Researcher: The target is the type IV pilus assembly protein PilZ from Archangiaceae, or possibly one domain of it: MPEEAATSVEVRYASRRALLTAAKTERGSLTLFVPSPHMVFQDARVKLFVTFGDTSERFELEGVALETTRKMGRDGKGGFLVGFVGDHKRRAAEVFAFCAQRPLSMGTASRERIPIRKNCQLKLGDRQLPAELRDLSQTGAFIVGNNLSKIKEGEPVWLKVADGLFGIGGTWIEARVIWQGKKGEERGLGLRFTGNEAKQASAIQRLLERSGSGR

The starting design is a 91-residue minibinder: MEKYETIEVDGYTIDVRTMMFVYEDENGDLIRQFIFLFKVKDADGNVVLEDDAAVLKNLSDPGVEDPNKATVILDLTDVEGQPVDVTSTFD

Where does it sit?

Modeller: It lays its strands across target helices and an adjoining strand. Binder M19, F21, Y23, I35, L37 and V55 cover a largely nonpolar patch that includes target L20, A23, L30, A93, F96, A97 and A100. Binder strand 4 also meets target R17 and R102. All structures and outcomes here are computed predictions, and none has been confirmed by experiment.

Researcher: What do the binder replacements K39→T and D52→E do?

Modeller: The mutant ranks higher and becomes the running best. E52, on strand 4, keeps the aspartate's salt bridge to target R102 with a longer side chain, while position 39 on strand 3 has no stable contact either way. The binder shifts, bringing its M19 against target T25. Neither replacement can be credited alone.

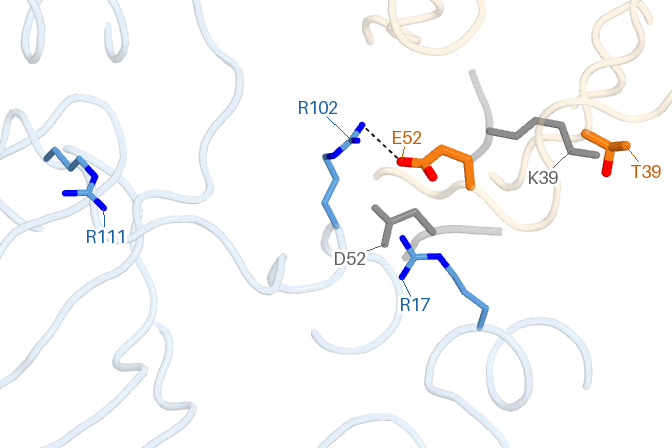
D52→E and K39→T with target R17, R102 and R111, showing old side chains in gray, new ones in orange and target residues in blue. In every panel, a dashed line is a polar contact in that particular model; the text counts only contacts that most of the models share.

Researcher: And E24→P with E52→A?

Modeller: The modelled interface deteriorates sharply. Alanine cannot form the salt bridge to target R102, and binder D51 and A53 lose contacts with target R17, although binder F38 gains one. Position 24 only grazes target R90 before and after. The lost charge may matter, but proline could also distort strand 2.

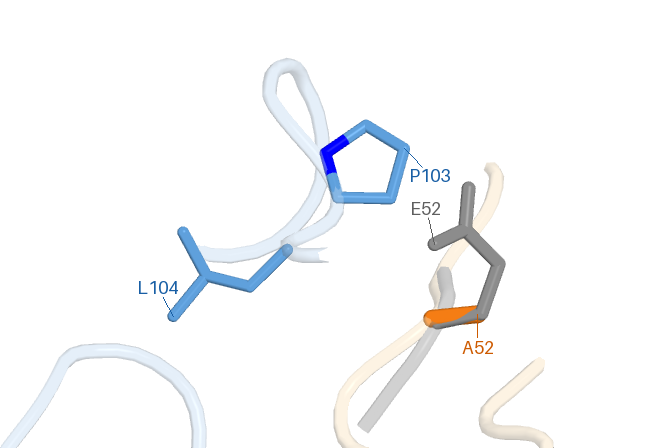
E52→A with target P103 and L104.

Researcher: How about M19→I and E26→P?

Modeller: That mutant ranks far lower. On strand 2, methionine rests against target A23 and T25, whereas the shorter, branched isoleucine reaches only A23. The loop proline removes a like-charge encounter with target E94, but binder E2 and I35 lose some packing. Reduced coverage may outweigh any electrostatic relief.

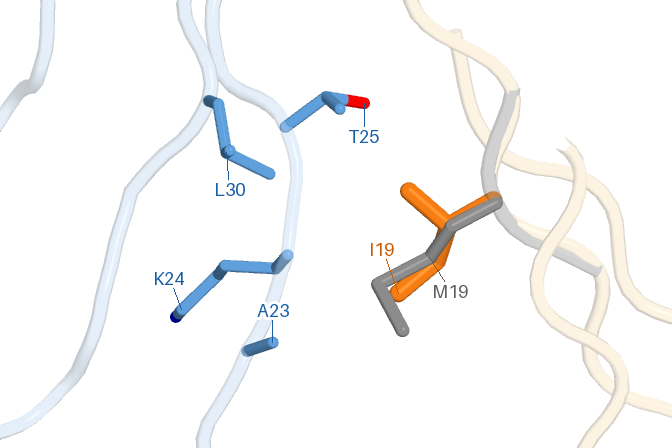
M19→I with target A23, K24, T25 and L30.

Researcher: What about V22→D and Q33→M?

Modeller: The pair is predicted to be beneficial and is carried forward. On strand 3, M33 gives up glutamine's hydrogen bond to the backbone of target A93 and lies against both A93 and A97, small nonpolar residues that plausibly suit methionine. Position 22 keeps its backbone hydrogen bond to target K89. The gain comes even though binder E52 loses its salt bridge.

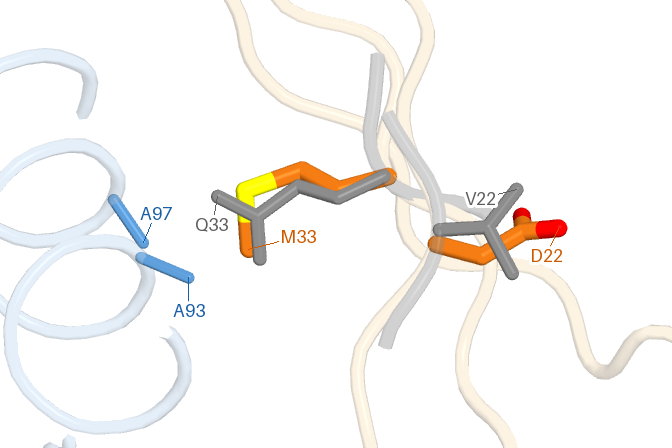
Q33→M and V22→D with target A93 and A97.

Researcher: How do E2→N and T71→F fare?

Modeller: They rank lower. Loop residue 2 still hydrogen-bonds to the backbone of target T25, and F71 on strand 5 just brushes target R192, where threonine had no lasting contact. The binder moves, but these contacts don't explain the decline.

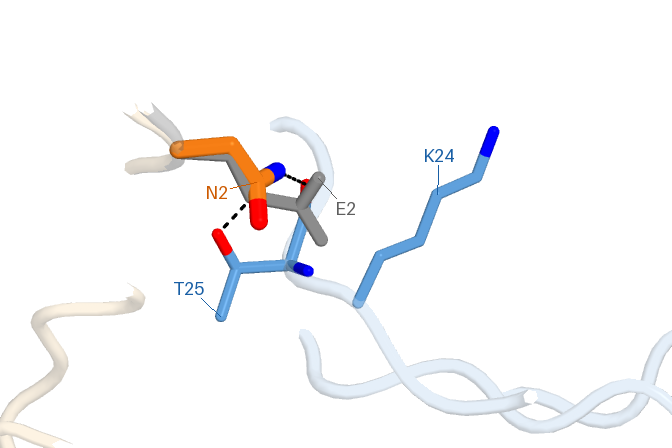
E2→N with target K24 and T25.

Researcher: And E65→Y with D85→N?

Modeller: They are predicted to be neutral, so the running best stays. Loop position 65 has no stable partner either way, and N85 on strand 6 gains only a glancing contact with target R176. Binder E52 recovers its bridge to target R102 without evident benefit.

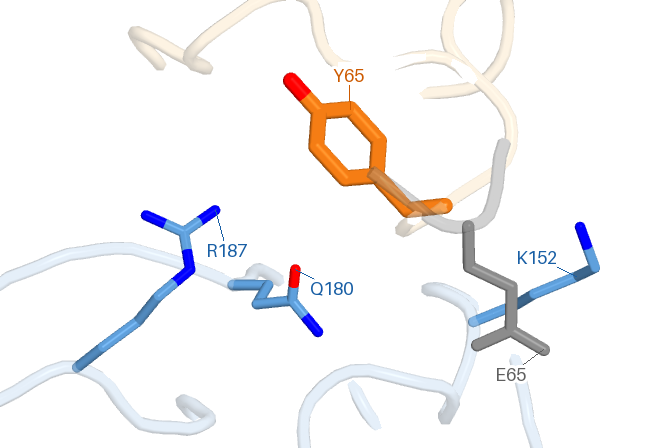
E65→Y with target K152, Q180 and R187.

Researcher: What happens with E50→Q and P83→Q?

Modeller: The rank is about the same, and neither is kept. Position 50 on strand 4 and position 83 in a loop lack persistent target contacts before and after. The bridge from binder E52 to target R102 reappears here too.

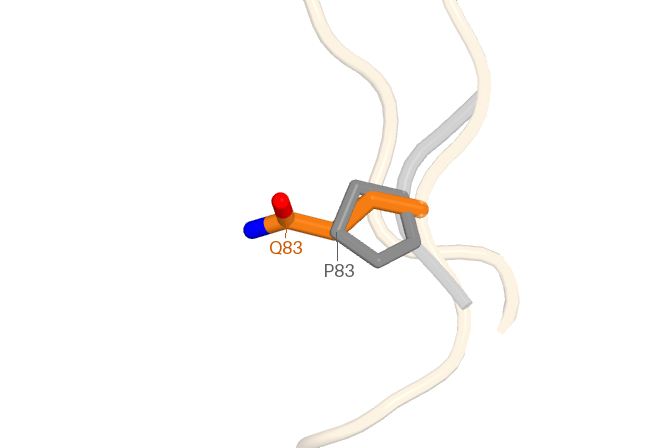
P83→Q, with no target residue near enough to draw.

Researcher: What about E52→L and D75→S?

Modeller: This is expected to be a much weaker binder. Position 52 only skims target R17 as either residue, and loop position 75 stays unengaged. In the shifted pose, target R17 trades binder D51 for contacts on strand 3, and binder M19 leaves target T25. Both mutants that remove the acid at 52 fall steeply, suggesting it matters, though each carries another replacement.

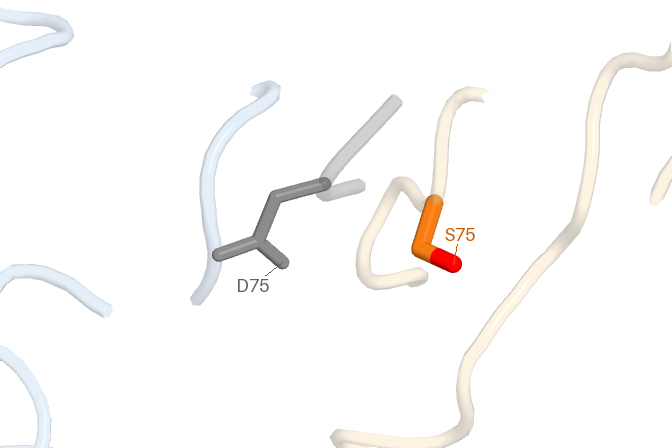
D75→S, with no target residue within drawing range.

Researcher: And E2→G with I35→E?

Modeller: The pair is predicted to be strongly deleterious, and the binder can no longer be placed reliably. In the running best, I35 on strand 3 sits against target L20 and F96, while binder E2 hydrogen-bonds to the backbone of target T25. Burying a carboxylate in that nonpolar patch is probably costly, though glycine may contribute.

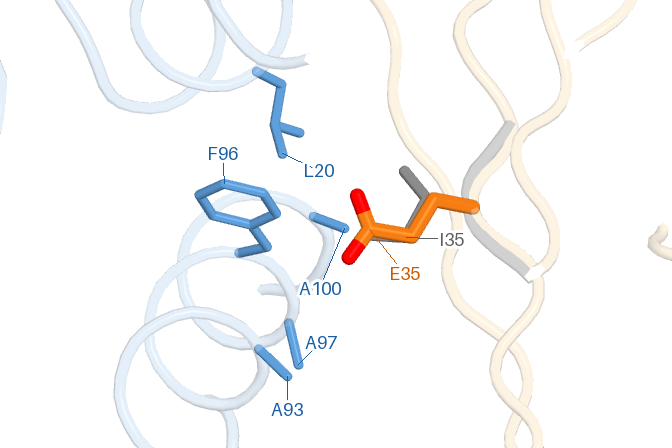
I35→E, overlaid on the earlier pose, with target L20, A93, F96, A97 and A100.

Researcher: How do L37→I and I73→T compare?

Modeller: They rank roughly level with the running best, which stands. On strand 3, isoleucine meets target L20 as leucine does, suggesting that a similarly sized hydrophobic side chain is tolerated. Position 73 on strand 5 has no regular contact in either form.

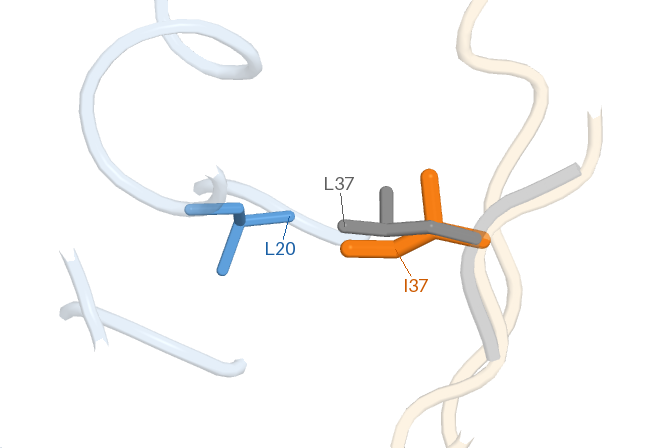
L37→I with target L20.

Researcher: What about the binder's R17→D, with V55→N?

Modeller: The modelled interface improves, making this the running best. Binder position 17, on strand 2, loses its hydrogen bonds to the backbone of target L20 and A23. Position 55, on strand 4, leaves target A97 and A100 and only grazes target E153. As the binder shifts, the target's R17 loses packing against binder D51 and A53, but gains hydrogen bonds with binder T39 and the F38 backbone, plus packing against E50. That rearrangement may outweigh the losses, and a more negative binder may suit this arginine-bordered site.

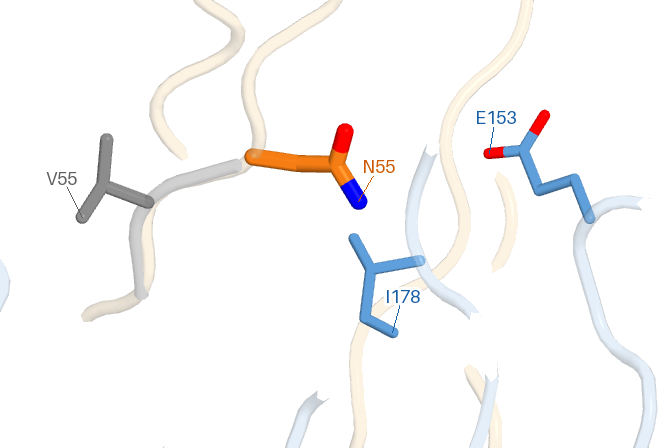
V55→N with target E153 and I178.

Researcher: And D29→E with I35→K?

Modeller: The mutant ranks far lower, with no dependable bound arrangement. Binder D29 on strand 3 has no stable contact to lose, so suspicion falls on I35 and its packing against target L20 and F96. Either charge at 35 accompanies a steep fall, consistent with a need for a nonpolar side chain.

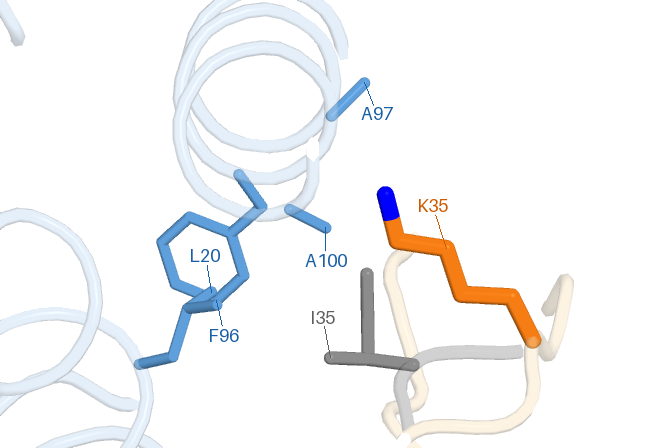
I35→K, overlaid on the earlier pose, with target L20, F96, A97 and A100.

Researcher: What do M1→S and T71→E do?

Modeller: They are predicted to be highly deleterious, leaving the binder's placement uncertain. Beforehand, binder M1 only brushes target T25, and binder T71 only brushes target E153. A glutamate might be repelled there, but such light contacts don't account for so large a drop.

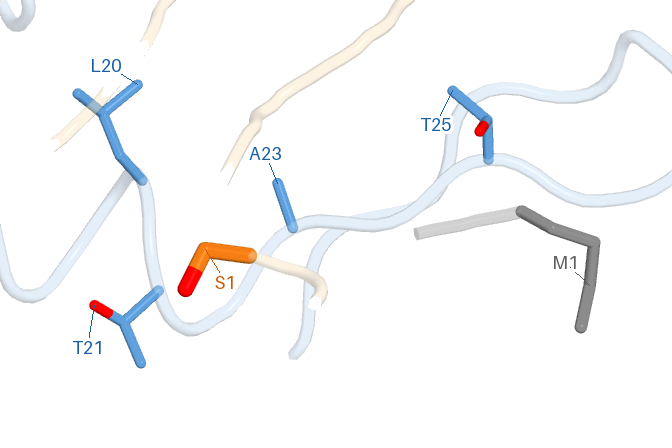
M1→S, overlaid on the earlier pose, with target L20, T21, A23 and T25.

Researcher: How about E50→V and N58→L?

Modeller: The modelled interface deteriorates greatly. Binder E50 now has packing and a salt bridge with target R17, which valine hardly reaches, and binder D51 and E52 also lose contacts. Previously unengaged, position 58 on strand 4 meets target M106 as leucine, but this and other gains don't compensate. The earlier tolerance of E50→Q may reflect a pose in which position 50 had no partner.

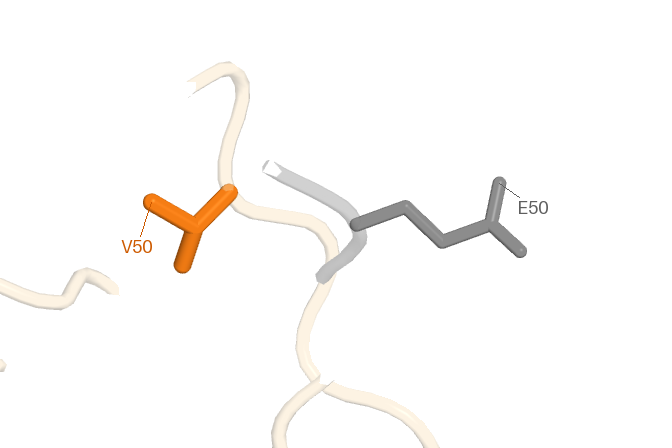
E50→V, with no target residue close enough to show.

Researcher: And M19→E with A53→Q?

Modeller: A far weaker binder is expected, with no trustworthy pose. In the running best, M19 lies against target A23 and K24, and binder A53 on strand 4 lightly touches target A100. Glutamate may spoil the packing, or glutamine may crowd the interface; the effects can't be separated.

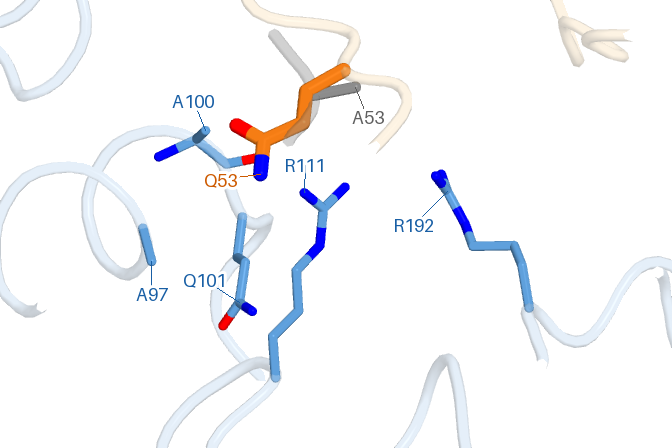
A53→Q, overlaid on the earlier pose, with target A97, A100, Q101, R111 and R192.

Researcher: What about L37→V and D61→R?

Modeller: They rank much lower. Leucine spans target R17 and L20, while valine retains only R17, and binder F38 and D51 lose their backbone hydrogen bonds to that arginine. Loop position 61 has no stable contact either way. Since isoleucine was tolerated, valine may be too short, although the charge reversal at 61 could also matter.

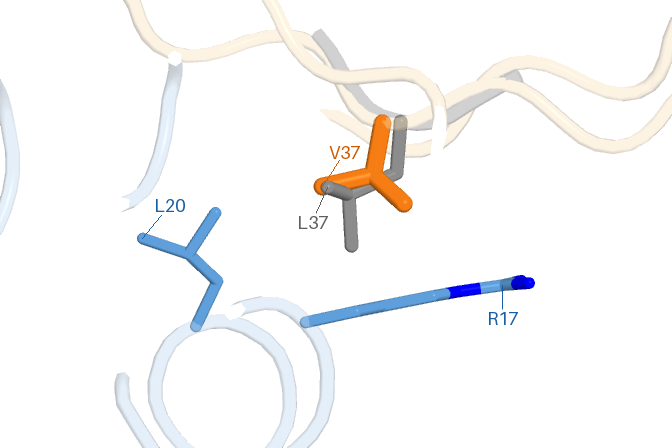
L37→V with target R17 and L20.

Researcher: How do E26→Y and L37→D fare?

Modeller: The pair is predicted to be severely deleterious, and no reliable pose emerges. Binder E26 only skims target R90 beforehand, so the likelier cause is a short, charged aspartate where leucine covered target L20, even with the positive target R17 nearby.

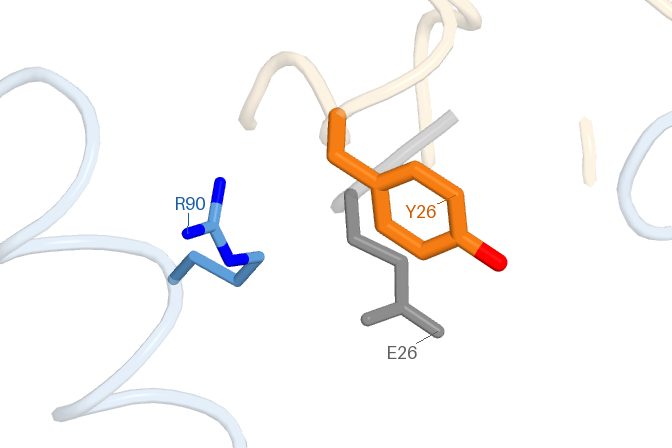
E26→Y, overlaid on the earlier pose, with target R90.

Researcher: And N58→D with I73→D?

Modeller: This mutant ranks lower. Position 58 goes from no stable contact to a salt bridge with target K150, and position 73 exchanges a light touch on target R176 for a backbone hydrogen bond to target R102. Binder N55 and L56 gain packing too, so the contacts leave the decline unexplained.

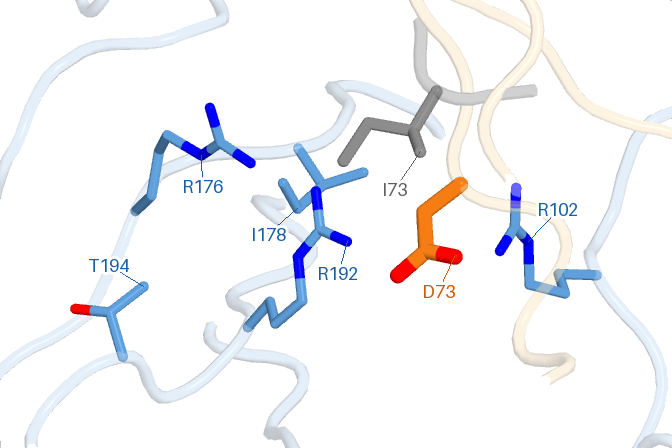
I73→D with target R102, R176, I178, R192 and T194.

Researcher: Which design is best overall?

Modeller: The one carrying R17→D, V22→D, Q33→M, K39→T, D52→E and V55→N. It ranks far higher than the start, and its interface is confidently predicted: MEKYETIEVDGYTIDVDTMMFDYEDENGDLIRMFIFLFTVKDADGNVVLEDEAANLKNLSDPGVEDPNKATVILDLTDVEGQPVDVTSTFD

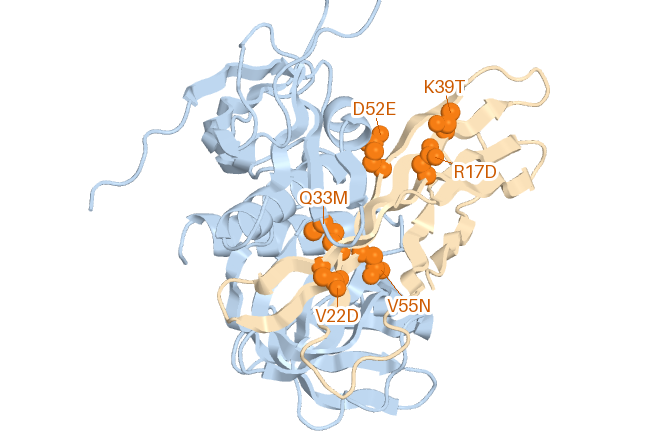
The whole final complex, with the target pale blue, the binder pale orange and side chains that differ from the start as orange spheres.

Researcher: What does this target want from a binder?

Modeller: The predictions favor a nonpolar face on strands 2 and 3. Binder I35 covers target L20 and F96, a leucine-sized residue at 37 reaches target L20, and methionines at 19 and 33 lie over target A23 and K24, and A93 and A97, respectively. Binder F21 and Y23 add aromatic packing around target A93, though neither is varied here.

At the rim, they favor acidic and polar groups. Binder E50 and E52 form salt bridges with target R17, which also hydrogen-bonds to binder T39 and the backbones of F38 and D51. Binder D51, E65 and D85 pair with target R102, K152 and R176, respectively, although replacing 65 and 85 was neutral in an earlier pose.

Because the replacements come in pairs, advice on single positions is inference. The predictions argue against charge at binder 19, 35 or 37, shorter side chains at 19 or 37, and nonpolar residues in place of the acids at 50 and 52.